User: A proline sits just past the end of a strand in my target, a glycosyltransferase family 2 protein from Bacteroides. How does this 77-residue minibinder meet that site?

Target: MENTLPLVSVVIPVYNSEQYLDRCLQSVTNQSYKKLEIIVVNDGSVDSCPSIIRKYAKQDSRVVIIDKENEGLVEVGKLA

Starting binder: MSLRELIEIVLEFIKEIIKKSGGPGMPIIIIWTDENGNTNIIITFEEIDDKDKRKYVFIIIIIDPNGNIYIKIYKVN

Here is the predicted structure of the unmutated complex.
Amino acid sequence: MENTLPLVSVVIPVYNSEQYLDRCLQSVTNQSYKKLEIIVVNDGSVDSCPSIIRKYAKQDSRVVIIDKENEGLVEVGKLA
Amino acid sequence: MSLRELIEIVLEFIKEIIKKSGGPGMPIIIIWTDENGNTNIIITFEEIDDKDKRKYVFIIIIIDPNGNIYIKIYKVN
Repeated sequence: MENTLPLVSVVIPVYNSEQYLDRCLQSVTNQSYKKLEIIVVNDGSVDSCPSIIRKYAKQDSRVVIIDKENEGLVEVGKLA
Repeated sequence: MSLRELIEIVLEFIKEIIKKSGGPGMPIIIIWTDENGNTNIIITFEEIDDKDKRKYVFIIIIIDPNGNIYIKIYKVN
């Protein structure tokens, strides 16, 4: 099953969710199922969410940032 | 349909649902293509009902290779 594991895309819409976001990203990045693409969609947050998202993107190459206010994909850390 | 286009459609779809639910926490969308070519989408979020009870909502969407769409909703106390 491991060699044929499907890629699972986890999409996390974020808007001013600094109260929950760190715990959420920690939980998703620490999942035992490793073949993930973690797509974090920032809808113009003005709290600390952008800083939290960037922290996890630096630590985990599976994290992809989509910033809707900038109308484009932001390249996430290093390619896996 | 590209993954980015699908994400945008799903986000617009759930925006109104989440607004009405008023639940705390983070909504999460899980997407994968299975061995039969179906696109599977699970949308999870929390909902507070009329009696101030927390419910977890799971919306399961399956899009087969022909474009047929199947939707099922589960609520768990």

Reply: The proline is target P13, and binder L11 and P27 rest against it. Binder I29 and I31 form backbone hydrogen bonds with target V11 and S9, pairing strand with strand, while binder M26 lies against target S17, Y20 and C24. All structures and binding effects here come from computation, not measurement.

User: Take that binder as the parent until a variant beats it. If we make P27R, do we lose affinity?

Reply: Yes, predicted affinity falls sharply. Binder P27 sits against target P13, whereas the arginine variant has no reliable docked position. A long, charged side chain probably suits that nonpolar ring poorly.

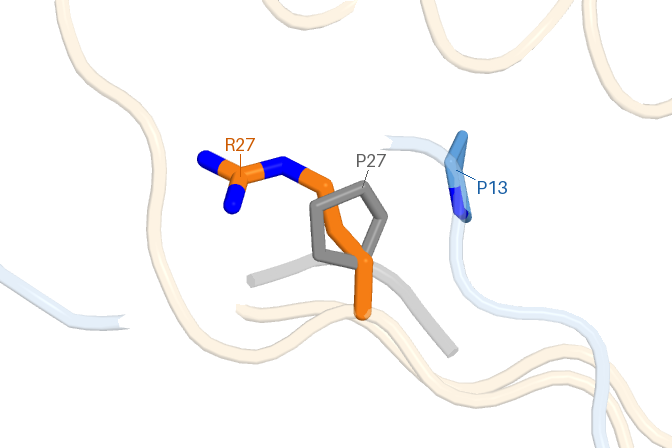
P27R overlaid on the parent's pose beside target P13, with the old side chain gray, the new one orange and target residues blue. These views use one predicted model apiece and draw its polar contacts as dashes; a bond that most other predictions lack is treated as absent in the text.

User: Is P24L tolerated without loss of affinity?

Reply: Yes, predicted affinity is about unchanged. Binder P24, in a loop, only grazes target Y20, and leucine makes no lasting contact. Binder I29 picks up target P13 without evident benefit, so the parent stays.

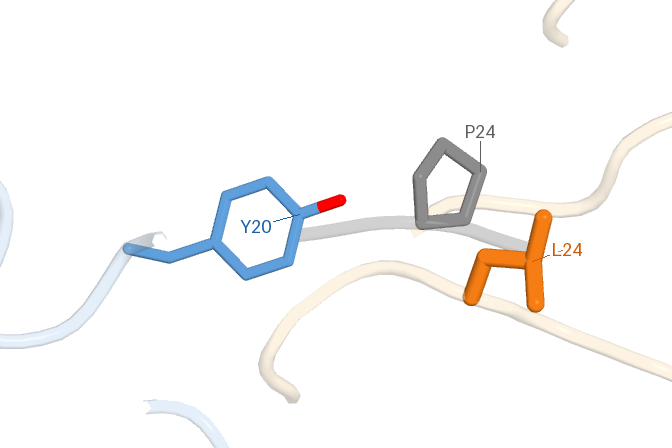
P24L near target Y20.

User: What would you expect from P27I?

Reply: Expect stronger binding, probably. Isoleucine touches target P13 just as proline does, so the contacts alone don't explain the gain. Its branched, nonpolar side chain may fit better, and it favors the strand shape the binder has here. This variant becomes the parent.

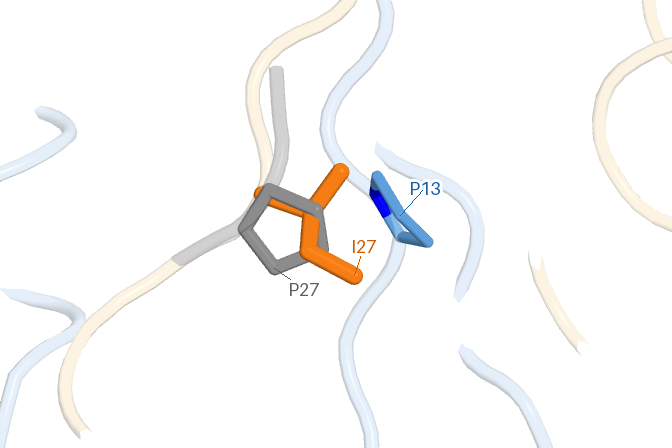
P27I beside target P13.

User: Tell me whether the R54E variant gains or loses affinity.

Reply: It loses a great deal of predicted affinity. Binder R54, on the third strand, has no stable target contact in this parent, yet the charge reversal leaves no convincing complex. The contacts offer no explanation.

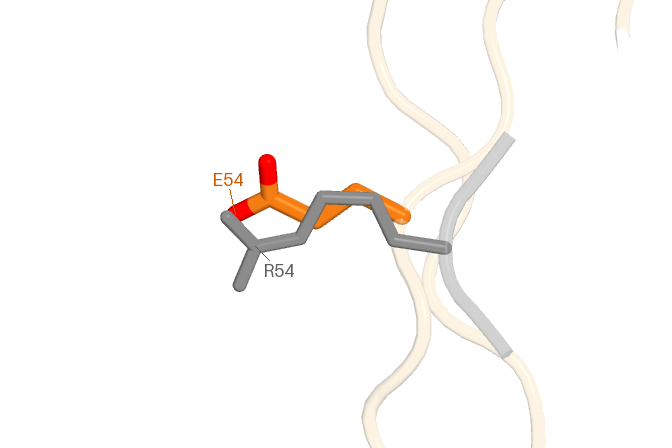
R54E overlaid on the parent's pose, with no target residue close enough to draw.

User: True or false: the variant with I7K and K75F would outperform the parent.

Reply: False, it is predicted to underperform badly. Binder I7, on the first helix, leans on target V11, and lysine gives that up. The binder shifts, and its L11 leaves target P13 and V41. Binder position 75 holds no steady contact either way, but this pair cannot separate the two effects.

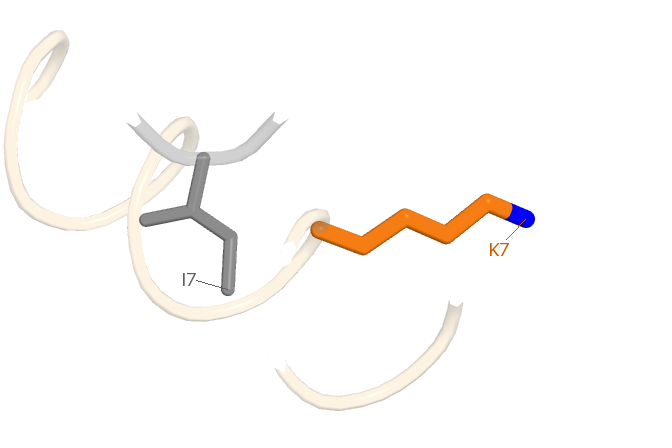
I7K with the old binder overlaid on the new pose and no target residue close enough to draw.

User: True or false: with E47F, the binder no longer binds as well as the parent.

Reply: True, its predicted binding is much weaker. Neither side chain at binder position 47 engages the target. Still, the binder moves, separating its I7 from target V11 and its L11 from target P13 and V41. The effect is presumably indirect.

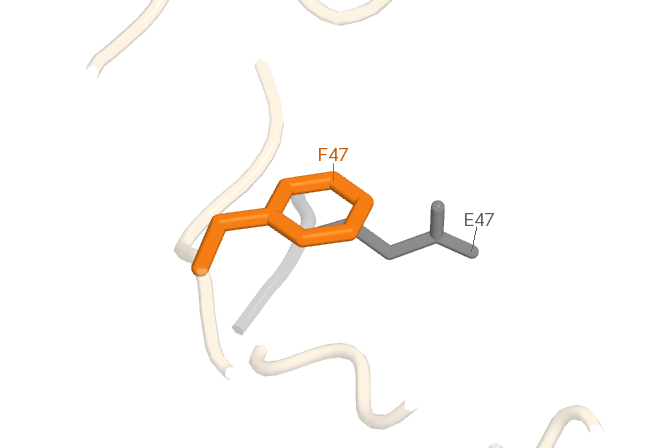
E47F with the old binder overlaid on the new pose and no target residue close enough to draw.

User: If we make I27Y and I29S, do we lose affinity?

Reply: Yes, computed affinity drops steeply. Both binder isoleucines touch target P13, and I29 also covers target V11 while hydrogen bonding to its backbone. The variant finds no dependable pose. Serine removes nonpolar surface and tyrosine may crowd the proline, so either could be responsible.

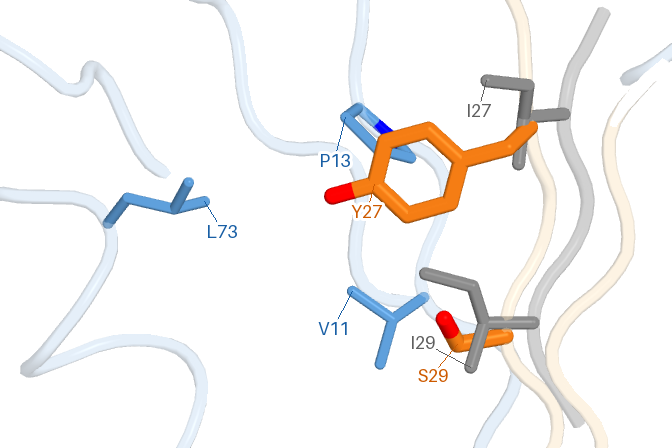
I27Y and I29S with target V11, P13 and L73.

User: Are G25K and M26L tolerated together?

Reply: No, much of the predicted affinity is lost. Binder M26 spans target S17, Y20, L21 and C24, and G25 brushes target Y20. Neither replacement keeps a contact, and the shifted binder also loses I27 against target P13 and L11 against target V41. Leucine may lack methionine's flexible reach, or lysine may disturb a backbone shape that glycine allows.

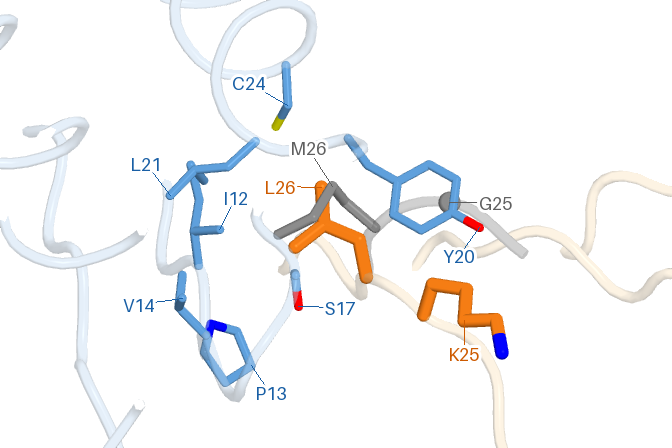
G25K and M26L with target residues including S17, Y20, L21 and C24.

User: What would you expect from L11A with I28T?

Reply: Expect far weaker binding, likely. Binder L11 covers target P13 and V41, and binder I28 meets target C24. After the swaps, no credible docking remains. Both reduce nonpolar bulk at the interface, a plausible cause, though their shares are unknown.

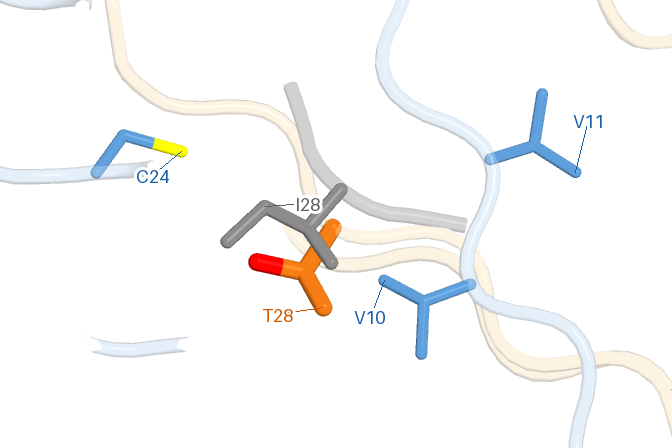
I28T overlaid on the parent's pose with target V10, V11 and C24.

User: Does the variant with L3M and I29R gain or lose affinity?

Reply: It loses heavily in the prediction. Binder L3 only skims target S9, E37 and I39, whereas binder I29 is central, against target V11 and P13. The variant has no trustworthy pose. Placing a charge on that greasy patch is the likelier cause, although neither swap is tested alone.

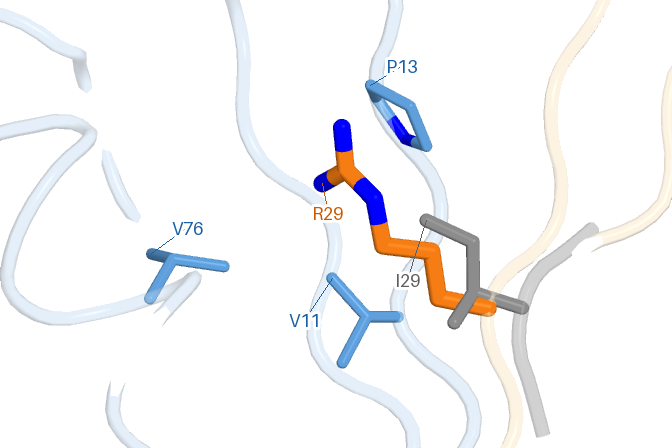
I29R with target V11, P13 and V76.

User: True or false: I7K by itself would outperform the parent.

Reply: False, modelled binding is far weaker. Again binder position 7 lets go of target V11, the pose moves, and binder L11 loses target P13 and V41. So I7K is enough to do this without K75F, probably because lysine is a poor partner for valine.

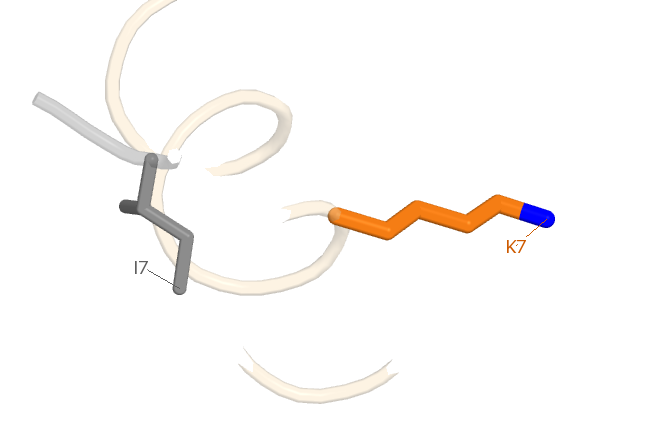
I7K alone, with the old binder overlaid on the new pose and no target residue close enough to draw.

User: True or false: with G23F and K53R, the binder no longer binds as well as the parent.

Reply: False; it is predicted to bind better. Neither original residue has a steady contact; afterwards binder F23 just brushes target Y20, and R53 still has none. The binder settles differently, bringing its L11 onto target V11 and its I14 and I18 onto target P13. Meanwhile its I7 leaves target V11, L11 leaves target V41 and M26 leaves target S17. The repositioned helix may explain the gain, and both swaps enter the parent.

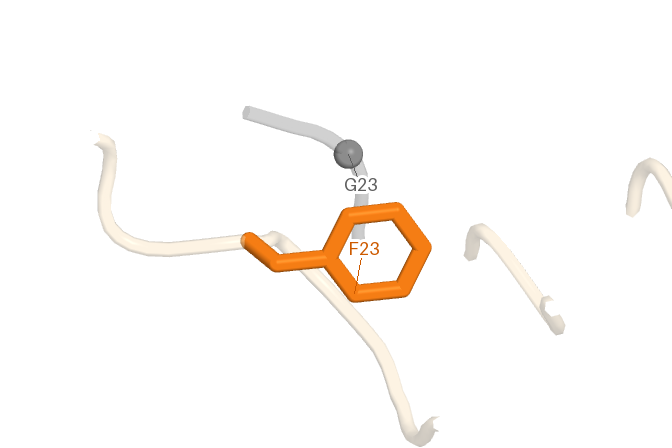
G23F, with no target residue close enough to draw.

User: If we make I30T and T33E, do we lose affinity?

Reply: No, we gain predicted affinity. Binder position 30 lightly touches target V8 and S9, adding V10 as threonine, and position 33 stays at the fringe of target P6. Binder R4 also reaches target G77. These small changes don't clearly explain the improvement, but both swaps carry forward.

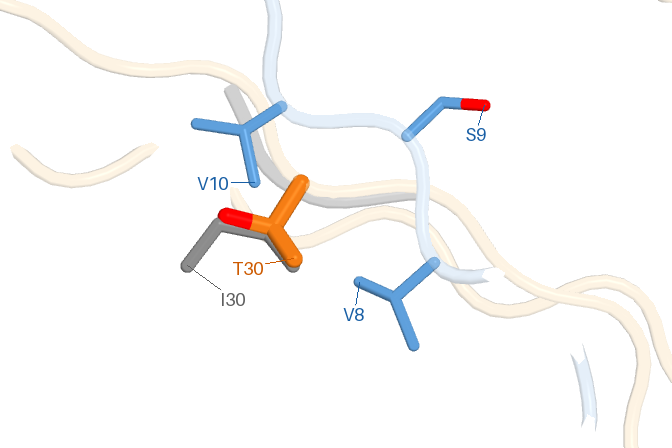
I30T alongside target V8, S9 and V10.

User: Is I31Y with R54E tolerated without loss of affinity?

Reply: Yes, and predicted affinity even improves. Binder Y31 keeps the backbone hydrogen bond to target S9 and adds side-chain packing there. In this parent, binder R54 lies against target R23, positive beside positive, and glutamate turns that into a salt bridge. Binder W32 gains target P6 and I48 gains target R23, while binder R4 loses target G77.

R54E alone fared badly when position 54 had no such neighbor, so its value may depend on the pose or on Y31. Both swaps join the parent.

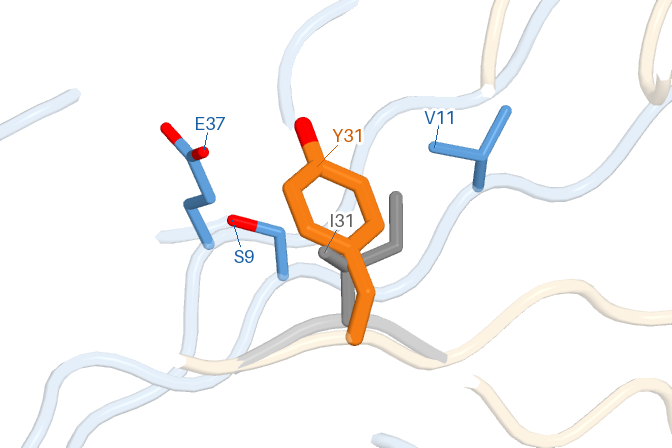
I31Y with target S9, V11 and E37.

User: What would you expect from I18F with M26Y?

Reply: Expect weaker binding, likely. Binder F18 retains isoleucine's contacts with target P13 and Y15. Binder Y26 keeps target C24 and reaches R23, but abandons target S17, Y20 and L21. Binder I28 trades target C24 for I12, and binder K19 and E54 lose packing against target D43 and R23, respectively. The rigid tyrosine looks the likelier cause, though it isn't isolated.

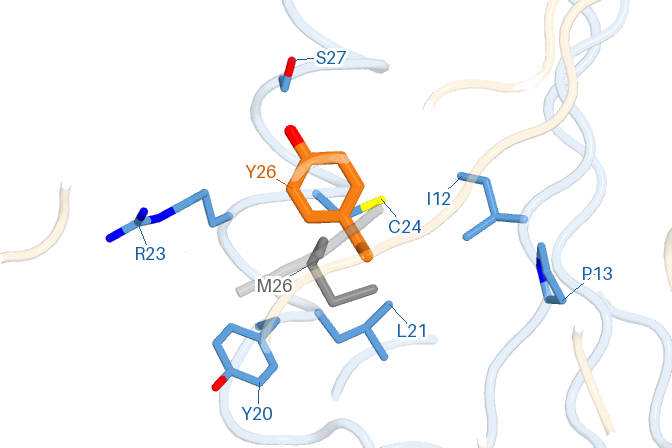
M26Y with target residues including Y20, L21, R23 and C24.

User: Tell me whether the variant with I18L and E54L gains or loses affinity.

Reply: Neither; predicted affinity is about the same. Binder L18 still covers target P13 and Y15. Binder L54 still lies against target R23, but its salt bridge is gone, as are the bridge from binder D52 and the packing from I48. Those bridges may be dispensable, or L18 may compensate. The parent stays.

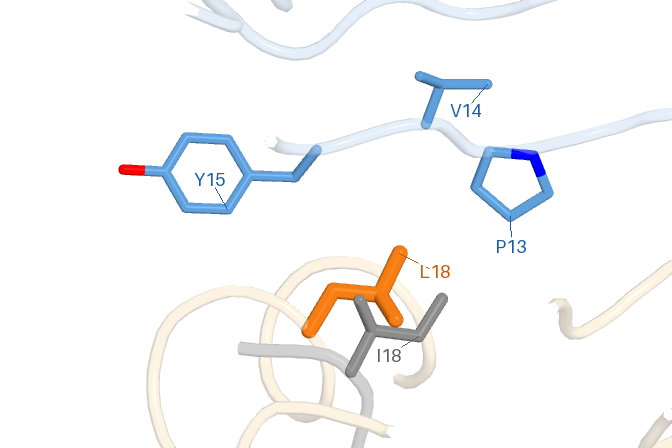
I18L with target P13, V14 and Y15.

User: True or false: I27F with E54D would outperform the parent.

Reply: False, it falls far short in predicted binding. Binder position 27 only grazes target V11, I12 and P13, before and after. The shorter D54 loses target R23 entirely, and binder D52 loses its salt bridge too. Since the L54 variant manages without bridges, lost packing on that arginine may matter more, or phenylalanine may fit poorly.

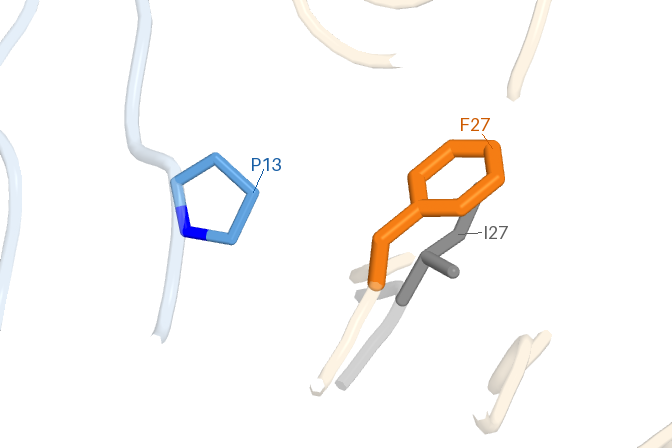
I27F beside target P13.

User: True or false: with K19R, the binder no longer binds as well as the parent.

Reply: False; it is predicted to bind about as well. Arginine keeps lysine's packing on target Y15 and its salt bridge to target D43. It loses packing against D43 and comes near the like charge of target K68. With no net benefit, the parent keeps lysine.

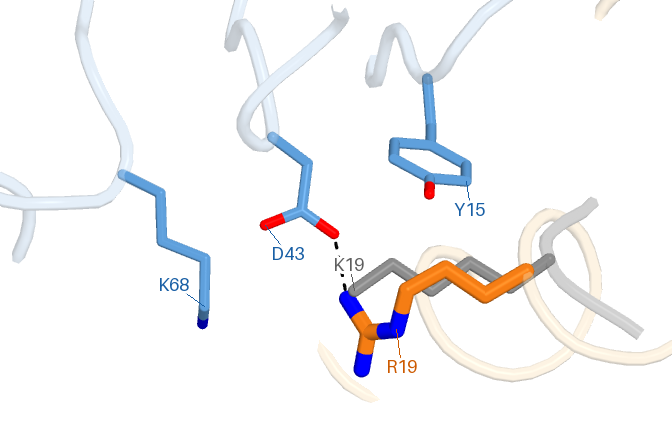
K19R with target Y15, D43 and K68.

User: Which design comes out best, and what does this target want?

Reply: The best carries G23F, P27I, I30T, I31Y, T33E, K53R and R54E. It is predicted to bind far better than the start, with a confidently modelled interface.

Its sequence: MSLRELIEIVLEFIKEIIKKSGFPGMIIITYWEDENGNTNIIITFEEIDDKDREKYVFIIIIIDPNGNIYIKIYKVN

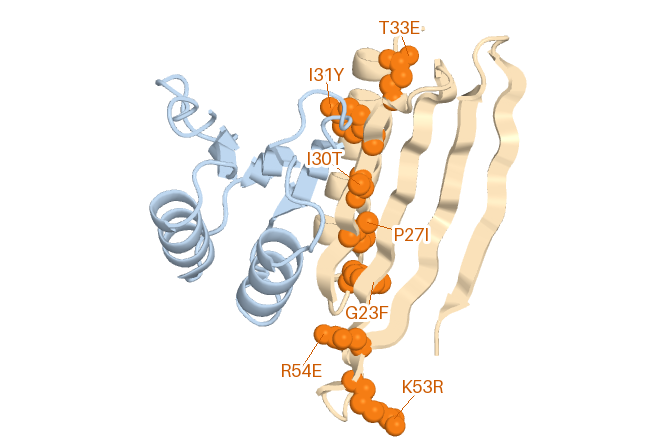
The whole final complex, with the target pale blue, the binder pale orange and side chains that differ from the start as orange spheres.

The predictions favor strand pairing surrounded by nonpolar packing. Binder I29 and Y31 hydrogen bond to the backbone of target V11 and S9, with W32 against target P6 and V8. Aliphatic binder residues L11, I14 and I18 cover target P13, and isoleucine is the favored choice at nearby position 27. Flexible binder M26 spreads across target S17, Y20, L21 and C24, with I28 also on C24.

At the edges, the predictions favor lysine or arginine at binder position 19, facing target D43. In the final pose, they favor a side chain at binder position 54 that reaches target R23, such as glutamate alongside D52, though a leucine variant does about as well.

They disfavor lysine at binder position 7, arginine at 27 and phenylalanine at 47. With less certainty, because the swaps come in pairs, they also argue against replacing binder M26, shrinking L11 or I28, putting aromatics at 27, making 29 polar or charged, and shortening 54 to aspartate.